The target was an SRPBCC domain-containing protein from Actinomycetota.

Target sequence: MPVDTIKDTDALTLTVVTELDAPPERVWRLWSEGEQLSRWWGPPEWPATFPAHDLTPGAESRYYMTGPDGTRAHGWWRVLAVDPPRTIEIQDGFSDADGNPDDAMPAAVMRTELTPVDGGTRMTITTRFPDAEAMAQVIAMGMEEGMREAVGQIPALLAEG

Starting nanobody, numbered sequentially along the chain: EVQLVESGGGVVQPGRSLRLSCAASGFIFSRSNMHWVRQAPGKGLEWIGNINKDGDTVYNPSLKSLVTISRDDSTNTLYLQMNSLRAEDTAIYYCARGVPIAFGGGFVYWGKGTLVTVSS

Predicted structure:
């Protein structure tokens, strides 16, 4: 299942698109259940952990990704809007080594759309950056590659049932 | 143990050029995305740019014409060339190891920085 990425430097967006062989309600659980979200959110060499996860507008999640040497990279979500099982809008950002949101680092708004297609779901994740410098920085830090690798783990998870 | 040690800072006159170095150890440098970041007095962090494992560079658009990032994988060294320095380039300059993470990135490894002062 190919994962396509589209960068738009005029709109300040990175869009990730994939088609998944599962109905939208099943794909929704990959986002709504913290144990499932933890299994794909981080790239394979940096698996994610969401110690607590609540996909309710206004809720915050703190997560971390653990590298091969045990080092943790911390991030945070703030849920902006949810329309199950179709759309999720979150703010995603960086945290410091203690897990606190780092207001000096850029944050972006991510909107996920799950569109029913014949026999499955098209998942579209659109990230909008606040300015061109934020987009250039986050892309250079590896976001496009990381998102491709993370989303690429989903078909195997869906195949398990 | 990951270590990043910046050097080459100092006092320099406006209009001059300066080359900073970052010596890396404790990880596979040749497979890592490396970054330069700076912090001017009283300001937040400003990302300068990066160089990936293949030698491709991306720069902060506001600094693109003033800086060049390069790497030497044989000596595990990252470089920042800065040209036509101005007083506003006075800052502590850090190198950092980038970590590919899915929906946000992070600098998890930093140097201690090297101070550049541009003064007439």
């Amino acid at each position: 299942m190919p994962v396509d990425t589209i960068k738009d430097t005029d709109a300040l967006t990175l869009t990730v698109v994939t088609e998944l062989d599962a109905p939208p309600e099943r794909v929704w659980r990959l986002w709504s259940e913290g144990e499932q979200l933890s299994r794909w959110w981080g790239p394979p060499e940096w698996p994610a952990t969401f110690p607590a996860h609540d996909l309710t507008p206004g809720a915050e999640s703190r997560y971390y990704m653990t590298g091969p040497d045990g080092t943790r990279a911390h991030g945070w979500w703030r849920v902006l809007a949810v329309d199950p099982p179709r759309t999720i809008e979150i703010q995603d950002g960086f945290s410091d080594a203690d897990g606190n949101p780092d207001d000096a680092m850029p944050a972006a708004v991510m909107r996920t759309e799950l569109t029913p297609v014949d026999g499955g779901t098209r998942m579209t994740i659109t990230t909008r950056f606040p300015d061109a410098e934020a987009m250039a920085q986050v892309i250079a830090m590896g976001m496009e590659e990381g998102m491709r690798e993370a989303v690429g783990q989903i078909p195997a998870l869906l195949a398990e049932g | 143990e990951v270590q990043l040690v910046e050097s080459g800072g100092g006092v320099v006159q406006p209009g001059r050029s300066l080359r900073l170095s970052c010596a890396a150890s404790g990880f596979i440098f040749s497979r890592s995305n490396m970054h330069w970041v700076r912090q001017a007095p009283g300001k937040g962090l400003e990302w300068i740019g990066n160089i990936n494992k293949d030698g491709d560079t991306v720069y902060n658009p506001s600094l693109k014409s003033l800086v060049t990032i390069s790497r030497d994988d044989s000596t595990n060294t990252l470089y920042l060339q800065m040209n036509s320095l101005r007083a506003e380039d006075t800052a502590i300059y850090y190198c950092a190891r980038g970590v590919p993470i899915a929906f946000g990135g992070g600098f998890v490894y930093w140097g201690k920085g090297t101070l550049v002062t541009v003064s007439s």

All structures and binding effects described here were computed, and none was tested by experiment.

The predicted consequence of V99Y, F103V and Y109R together was weakened binding. In the starting binder's CDR3 loop, Val99 rested on target Trp46, Phe103 lay against target Trp40, Trp41, Met110 and Met147, and Tyr109 hydrogen-bonded to target Thr71. The mutant could not be placed reliably on the target. Removing aromatic rings from these contacts may have hurt, but no single substitution could be blamed, and the starting design remained the current lead.

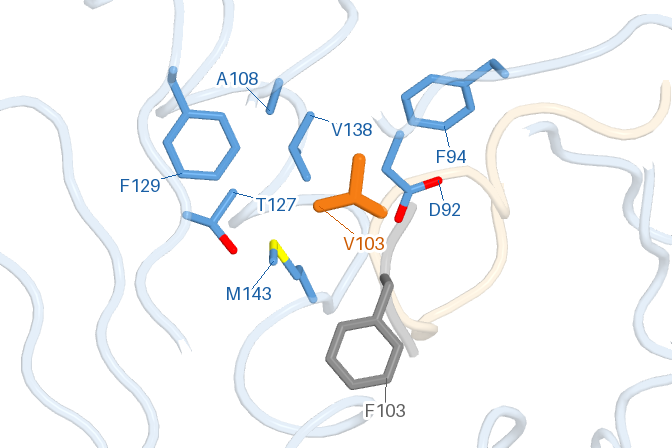
F103V near target Phe94, Val138 and Met143, with the old side chain gray, the new one orange and target residues blue. Here and below, any dashes link polar atoms that lie close in one sampled model; the discussion ignores those that don't recur across predictions.

The H35W mutant was expected to associate less readily than the current lead. Binder His35, in CDR1, sat against target Ala140 and Met141. With tryptophan there, no dependable binding arrangement emerged, perhaps because the larger ring system lacked room beside that target helix.

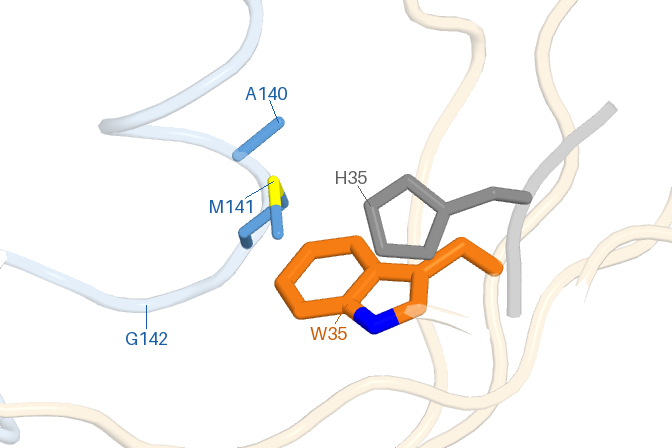
H35W beside target Ala140, Met141 and Gly142.

Given H35Y, A102M and V108N, the binder was predicted to bind worse. Besides the His35 contacts, binder Ala102 had grazed a patch including target Trp41, Pro43 and Met147, and binder Val108 had leaned on target Thr71 and Ala73. The mutant's placement was uncertain, and the effects of added bulk at 35 and 102 could not be separated from added polarity at 108.

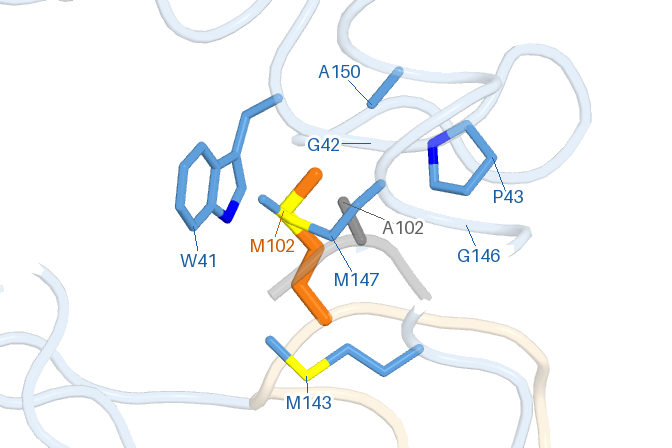
A102M among target Trp41, Pro43, Met143 and Met147.

According to the prediction, V99W made the binder worse at holding the target. Binder Val99 had touched target Trp46, and although a tryptophan might in principle stack there, no convincing complex formed. The position probably suited a compact side chain, a reading consistent with the earlier mutant containing V99Y.

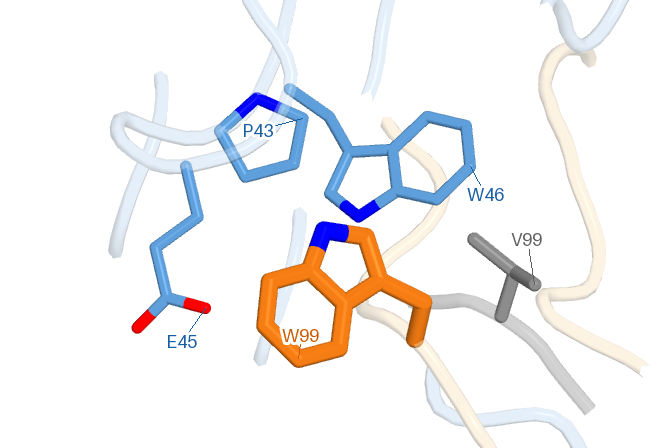
V99W near target Pro43, Glu45 and Trp46.

Computed affinity after I101M was about unchanged. Binder Ile101 had contacted target Met65, whereas the longer, more flexible methionine reached target Phe94 instead. Trading one hydrophobic contact for another apparently brought little net gain, and the substitution was not kept.

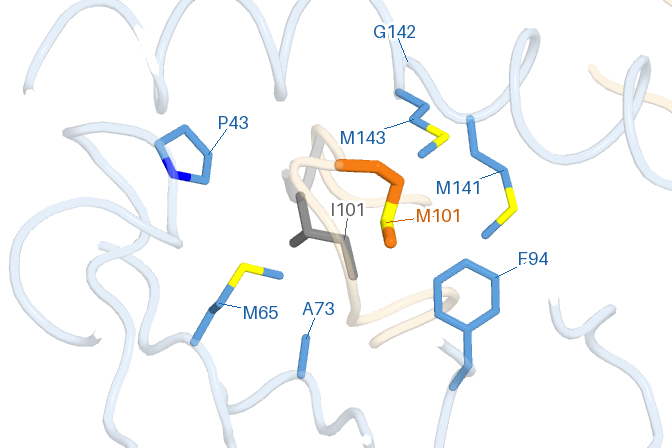
I101M with target Pro43, Met65 and Phe94.

The modelled consequence of V108E was essentially preserved binding. Glutamate kept the valine's contact with target Thr71 but lost target Ala73, which binder Val99 picked up. Tolerance of a charge suggested that position 108 was partly exposed to solvent. The starting design stayed the current lead.

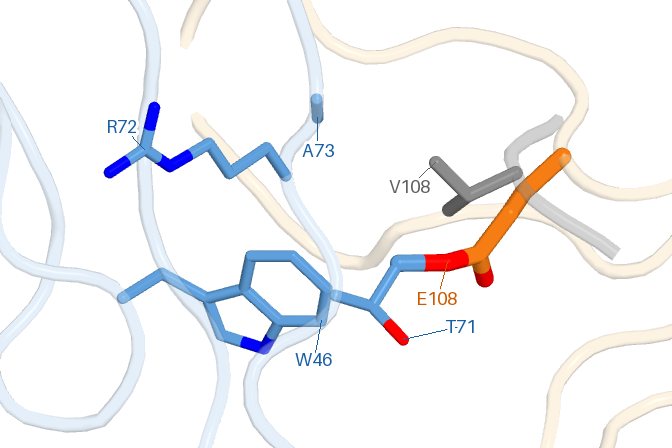
V108E beside target Thr71, Arg72 and Ala73.

The A102P mutant was predicted to associate far more readily than the current lead. Where alanine had only brushed the surface, proline nestled against target Trp41, Pro43, Gly146 and Met147. Binder Ile101 gained contacts with target Pro43 and Trp46, and binder Tyr109 also reached Trp46. Meanwhile, target Ala140 lost its backbone hydrogen bond from binder Asn50 and its contact with binder Val58. Proline adds nonpolar surface and restricts the backbone, so it plausibly both filled this hydrophobic patch and steadied CDR3. This mutant became the current lead.

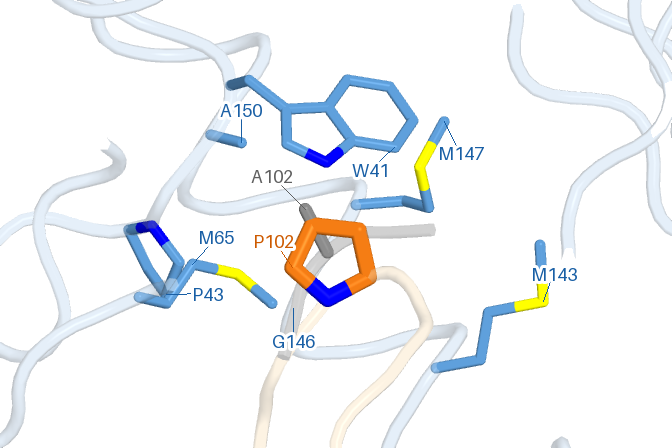
A102P among target Trp41, Pro43, Gly146 and Met147.

With G98E, V99I and G105D added, the binder was expected to bind far worse. In the current lead, Gly98 skimmed target Met141, Val99 met target Trp46, and Gly105 formed a backbone-to-backbone hydrogen bond with target His74. The mutant had no trustworthy bound position. Replacing glycines with acidic residues could have distorted the loop or buried charge, though the substitutions were not tested separately.

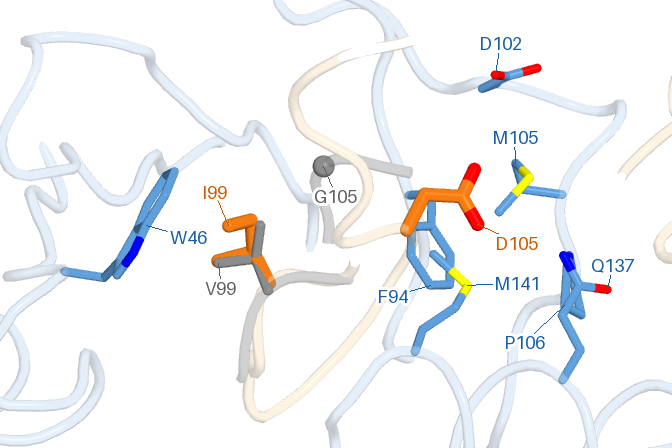
G105D and V99I, laid onto the earlier design's pose, with target Trp46, Phe94, Met105 and Met141.

By the prediction, G104R left the binder worse at holding the target. Binder Gly104 had made only glancing contacts, while arginine hydrogen-bonded to target Tyr63 and the backbone of target His74 and lay along target Gly93 and Phe94. Binder Pro102 gained target Met65 and Ala150 but lost Trp41, and binder Ile101 lost target Pro43 and Trp46. The new hydrogen bonds apparently did not repay the disturbance to neighbouring hydrophobic packing, so glycine stayed.

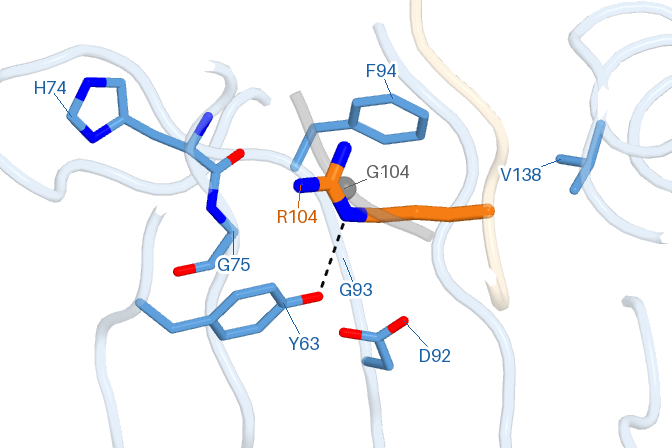
G104R near target Tyr63, His74, Gly93 and Phe94, with the old binder laid onto the new pose.

Predicted affinity after I101A, P102G and F107L was greatly reduced. Binder Leu107 still touched target Met141, as phenylalanine had. However, Ala101 and Gly102 made only faint contact where the larger residues had fitted against target Trp41, Pro43, Trp46, Met65, Gly146 and Met147. A new salt bridge between binder Arg97 and target Asp69 did not rescue the mutant. Lost nonpolar packing was a likely cause, although each substitution's share was unknown.

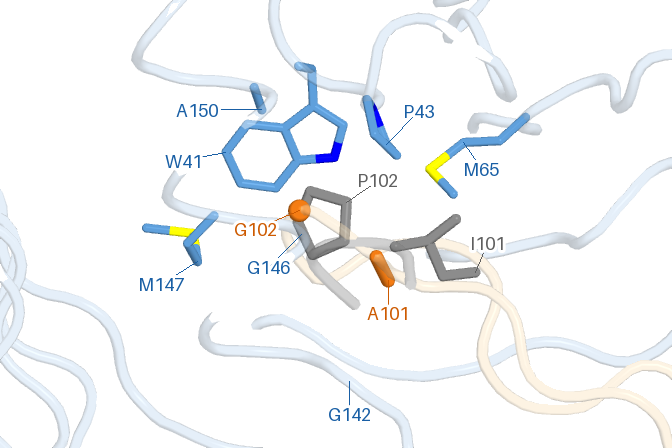
I101A and P102G with target Trp41, Pro43, Met65 and Met147.

The computed consequence of G98I, V99Y and I101L was severely weakened binding. Beforehand, binder Gly98 lay lightly against target Met141, Val99 against target Trp46, and Ile101 against target Pro43, Trp46 and Met65. The new complex was too uncertain for its contacts to be read. Crowding at 98 or 99 was possible, but the result applied only to the combination, which was discarded.

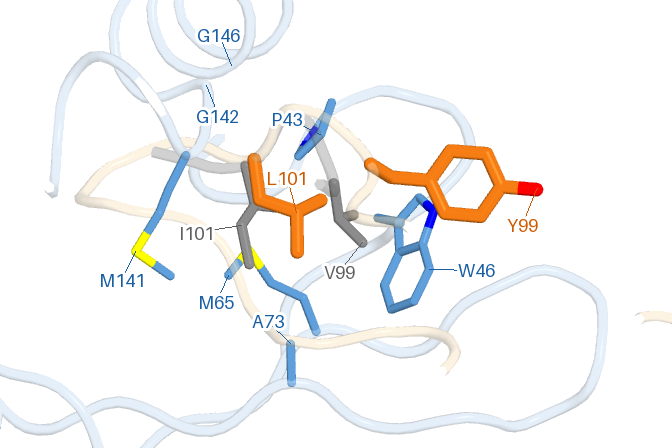
I101L and V99Y near target Pro43, Trp46 and Met65.

The mutant with I101L alone was expected to associate more readily than the current lead. Leucine retained the contacts with target Pro43, Trp46 and Met65. Elsewhere, binder Pro100 gained target Gly142, binder Pro102 gained target Met65, and binder framework residue Leu45 reached target Ala104. Moving the side-chain branch away from the backbone may have let the loop settle more closely. I101L joined A102P in the current lead, showing that an unfavorable combination could conceal a useful substitution.

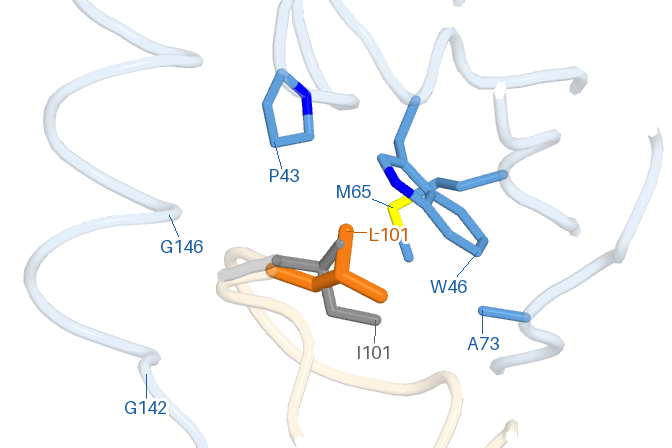
I101L among target Pro43, Trp46, Met65 and Gly142.

Given H35W, V99W and F107Y, the binder was predicted to bind far worse. Binder His35 had contacted target Ala140 and Met141, Val99 target Trp46, and Phe107 target Met105 and Met141. No reliable arrangement was found for the mutant. Each tryptophan had already been unfavorable alone, so the result said little about tyrosine at 107.

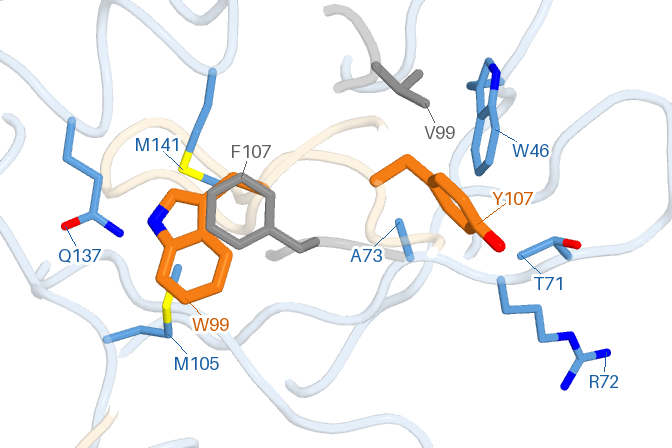
F107Y and V99W, laid onto the earlier design's pose, with target Trp46, Met105 and Met141.

According to the prediction, G105E made the binder much worse at holding the target. Binder Gly105 had lightly touched target Ala73, His74 and Phe94, whereas glutamate lay against target Met141. Binder Val58 regained target Ala140, but binder His35 and Asn50 lost it, and binder Trp47 lost target Ala136. These changes beyond CDR3 suggested that accommodating an acidic side chain shifted the binder's seating.

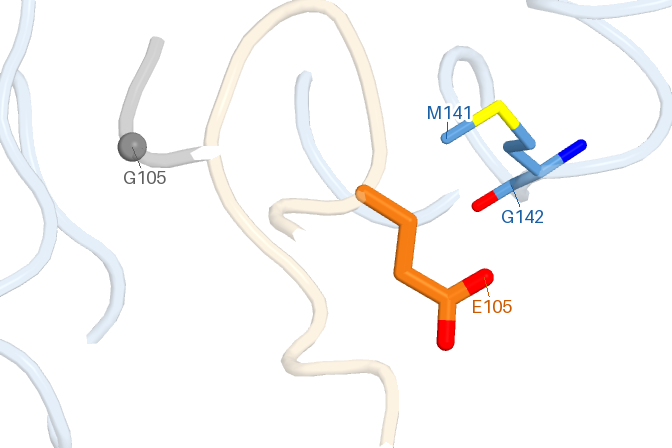
G105E beside target Met141 and Gly142, with the old binder laid onto the new pose.

Modelled affinity after P102G was sharply reduced. Binder Pro102 had fitted against target Trp41, Pro43, Met65, Gly146 and Met147, a patch that glycine scarcely reached. Its neighbours changed too: Pro100 lost target Glu145, Leu101 lost target Pro43, and Phe103 exchanged target Asp92 for Trp40, Trp41 and Met110. This single substitution supported the idea that proline supplied both packing and loop shape, and Pro102 was retained.

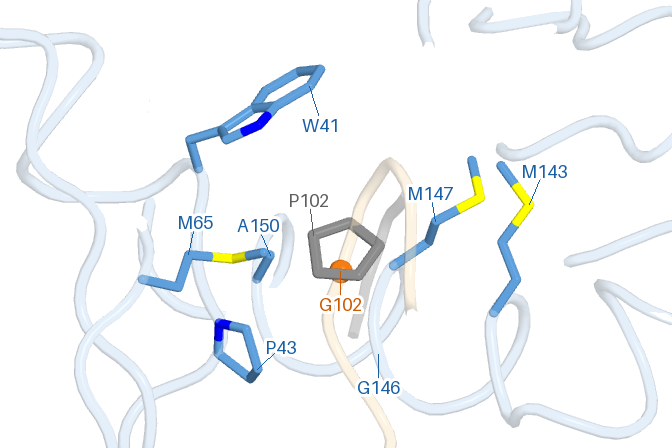
P102G among target Trp41, Pro43, Met65 and Met147.

The predicted consequence of I28T, V58I and Y59Q was strengthened binding. Binder positions 28 and 59 had no consistent target contact before or after, while Ile58 just reached target Ala136 and Ala140, which valine had not steadily touched. Nearby, binder Pro61 gained contacts with target Ala132 and Ala136. A closer fit along that helix was possible, but the contacts did not clearly explain the gain or single out a substitution. All three were carried forward.

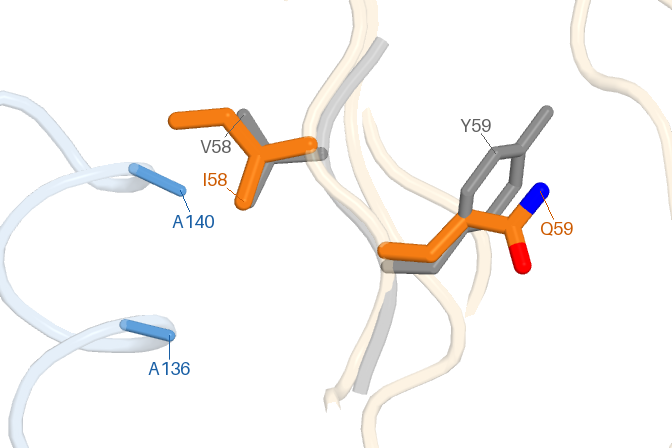
V58I and Y59Q near target Ala136 and Ala140.

The best design overall thus carried I28T, V58I, Y59Q, I101L and A102P. It was predicted to bind far better than the starting nanobody, and its interface was modelled with confidence.

Final sequence: EVQLVESGGGVVQPGRSLRLSCAASGFTFSRSNMHWVRQAPGKGLEWIGNINKDGDTIQNPSLKSLVTISRDDSTNTLYLQMNSLRAEDTAIYYCARGVPLPFGGGFVYWGKGTLVTVSS

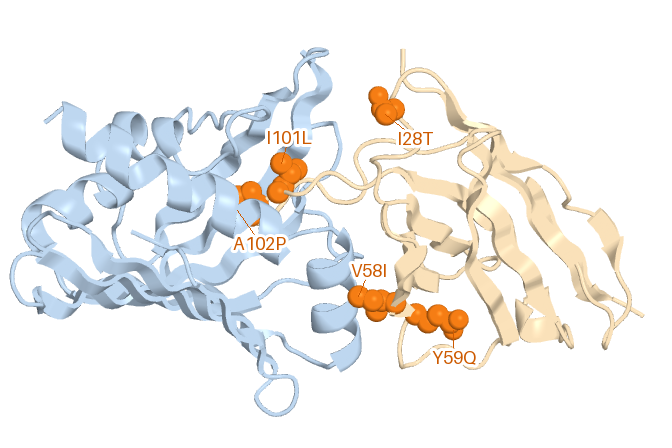
The whole final complex, with the target pale blue, the binder pale orange and side chains that differ from the start as orange spheres.

For this target, the predictions favored a hydrophobic CDR3 with a well-defined shape. The clearest preferences were proline at binder position 102, against target Trp41, Pro43, Met65, Gly146 and Met147, and leucine at 101, against target Pro43, Trp46 and Met65. Aromatic Phe103 of the binder occupied a patch including target Phe94, Val138 and Met143, while Phe107 met target Met141, and Tyr109 touched target Trp46 and Thr71 and hydrogen-bonded to Asp69. None of these binder aromatics was varied alone. Outside CDR3, binder Asn33, His35, Trp47, Asn50, Asn60 and Pro61 held the target helix from Ala132 to Met141.

The predictions also favored keeping histidine at binder position 35, a compact valine at 99, and glycine at 104 and 105, whereas 108 tolerated glutamate. They argued against larger aromatics at 35 and 99, arginine at 104, acidic residues at 105 and glycine at 102, and more broadly against gaining polar contacts at the expense of the loop's hydrophobic fit.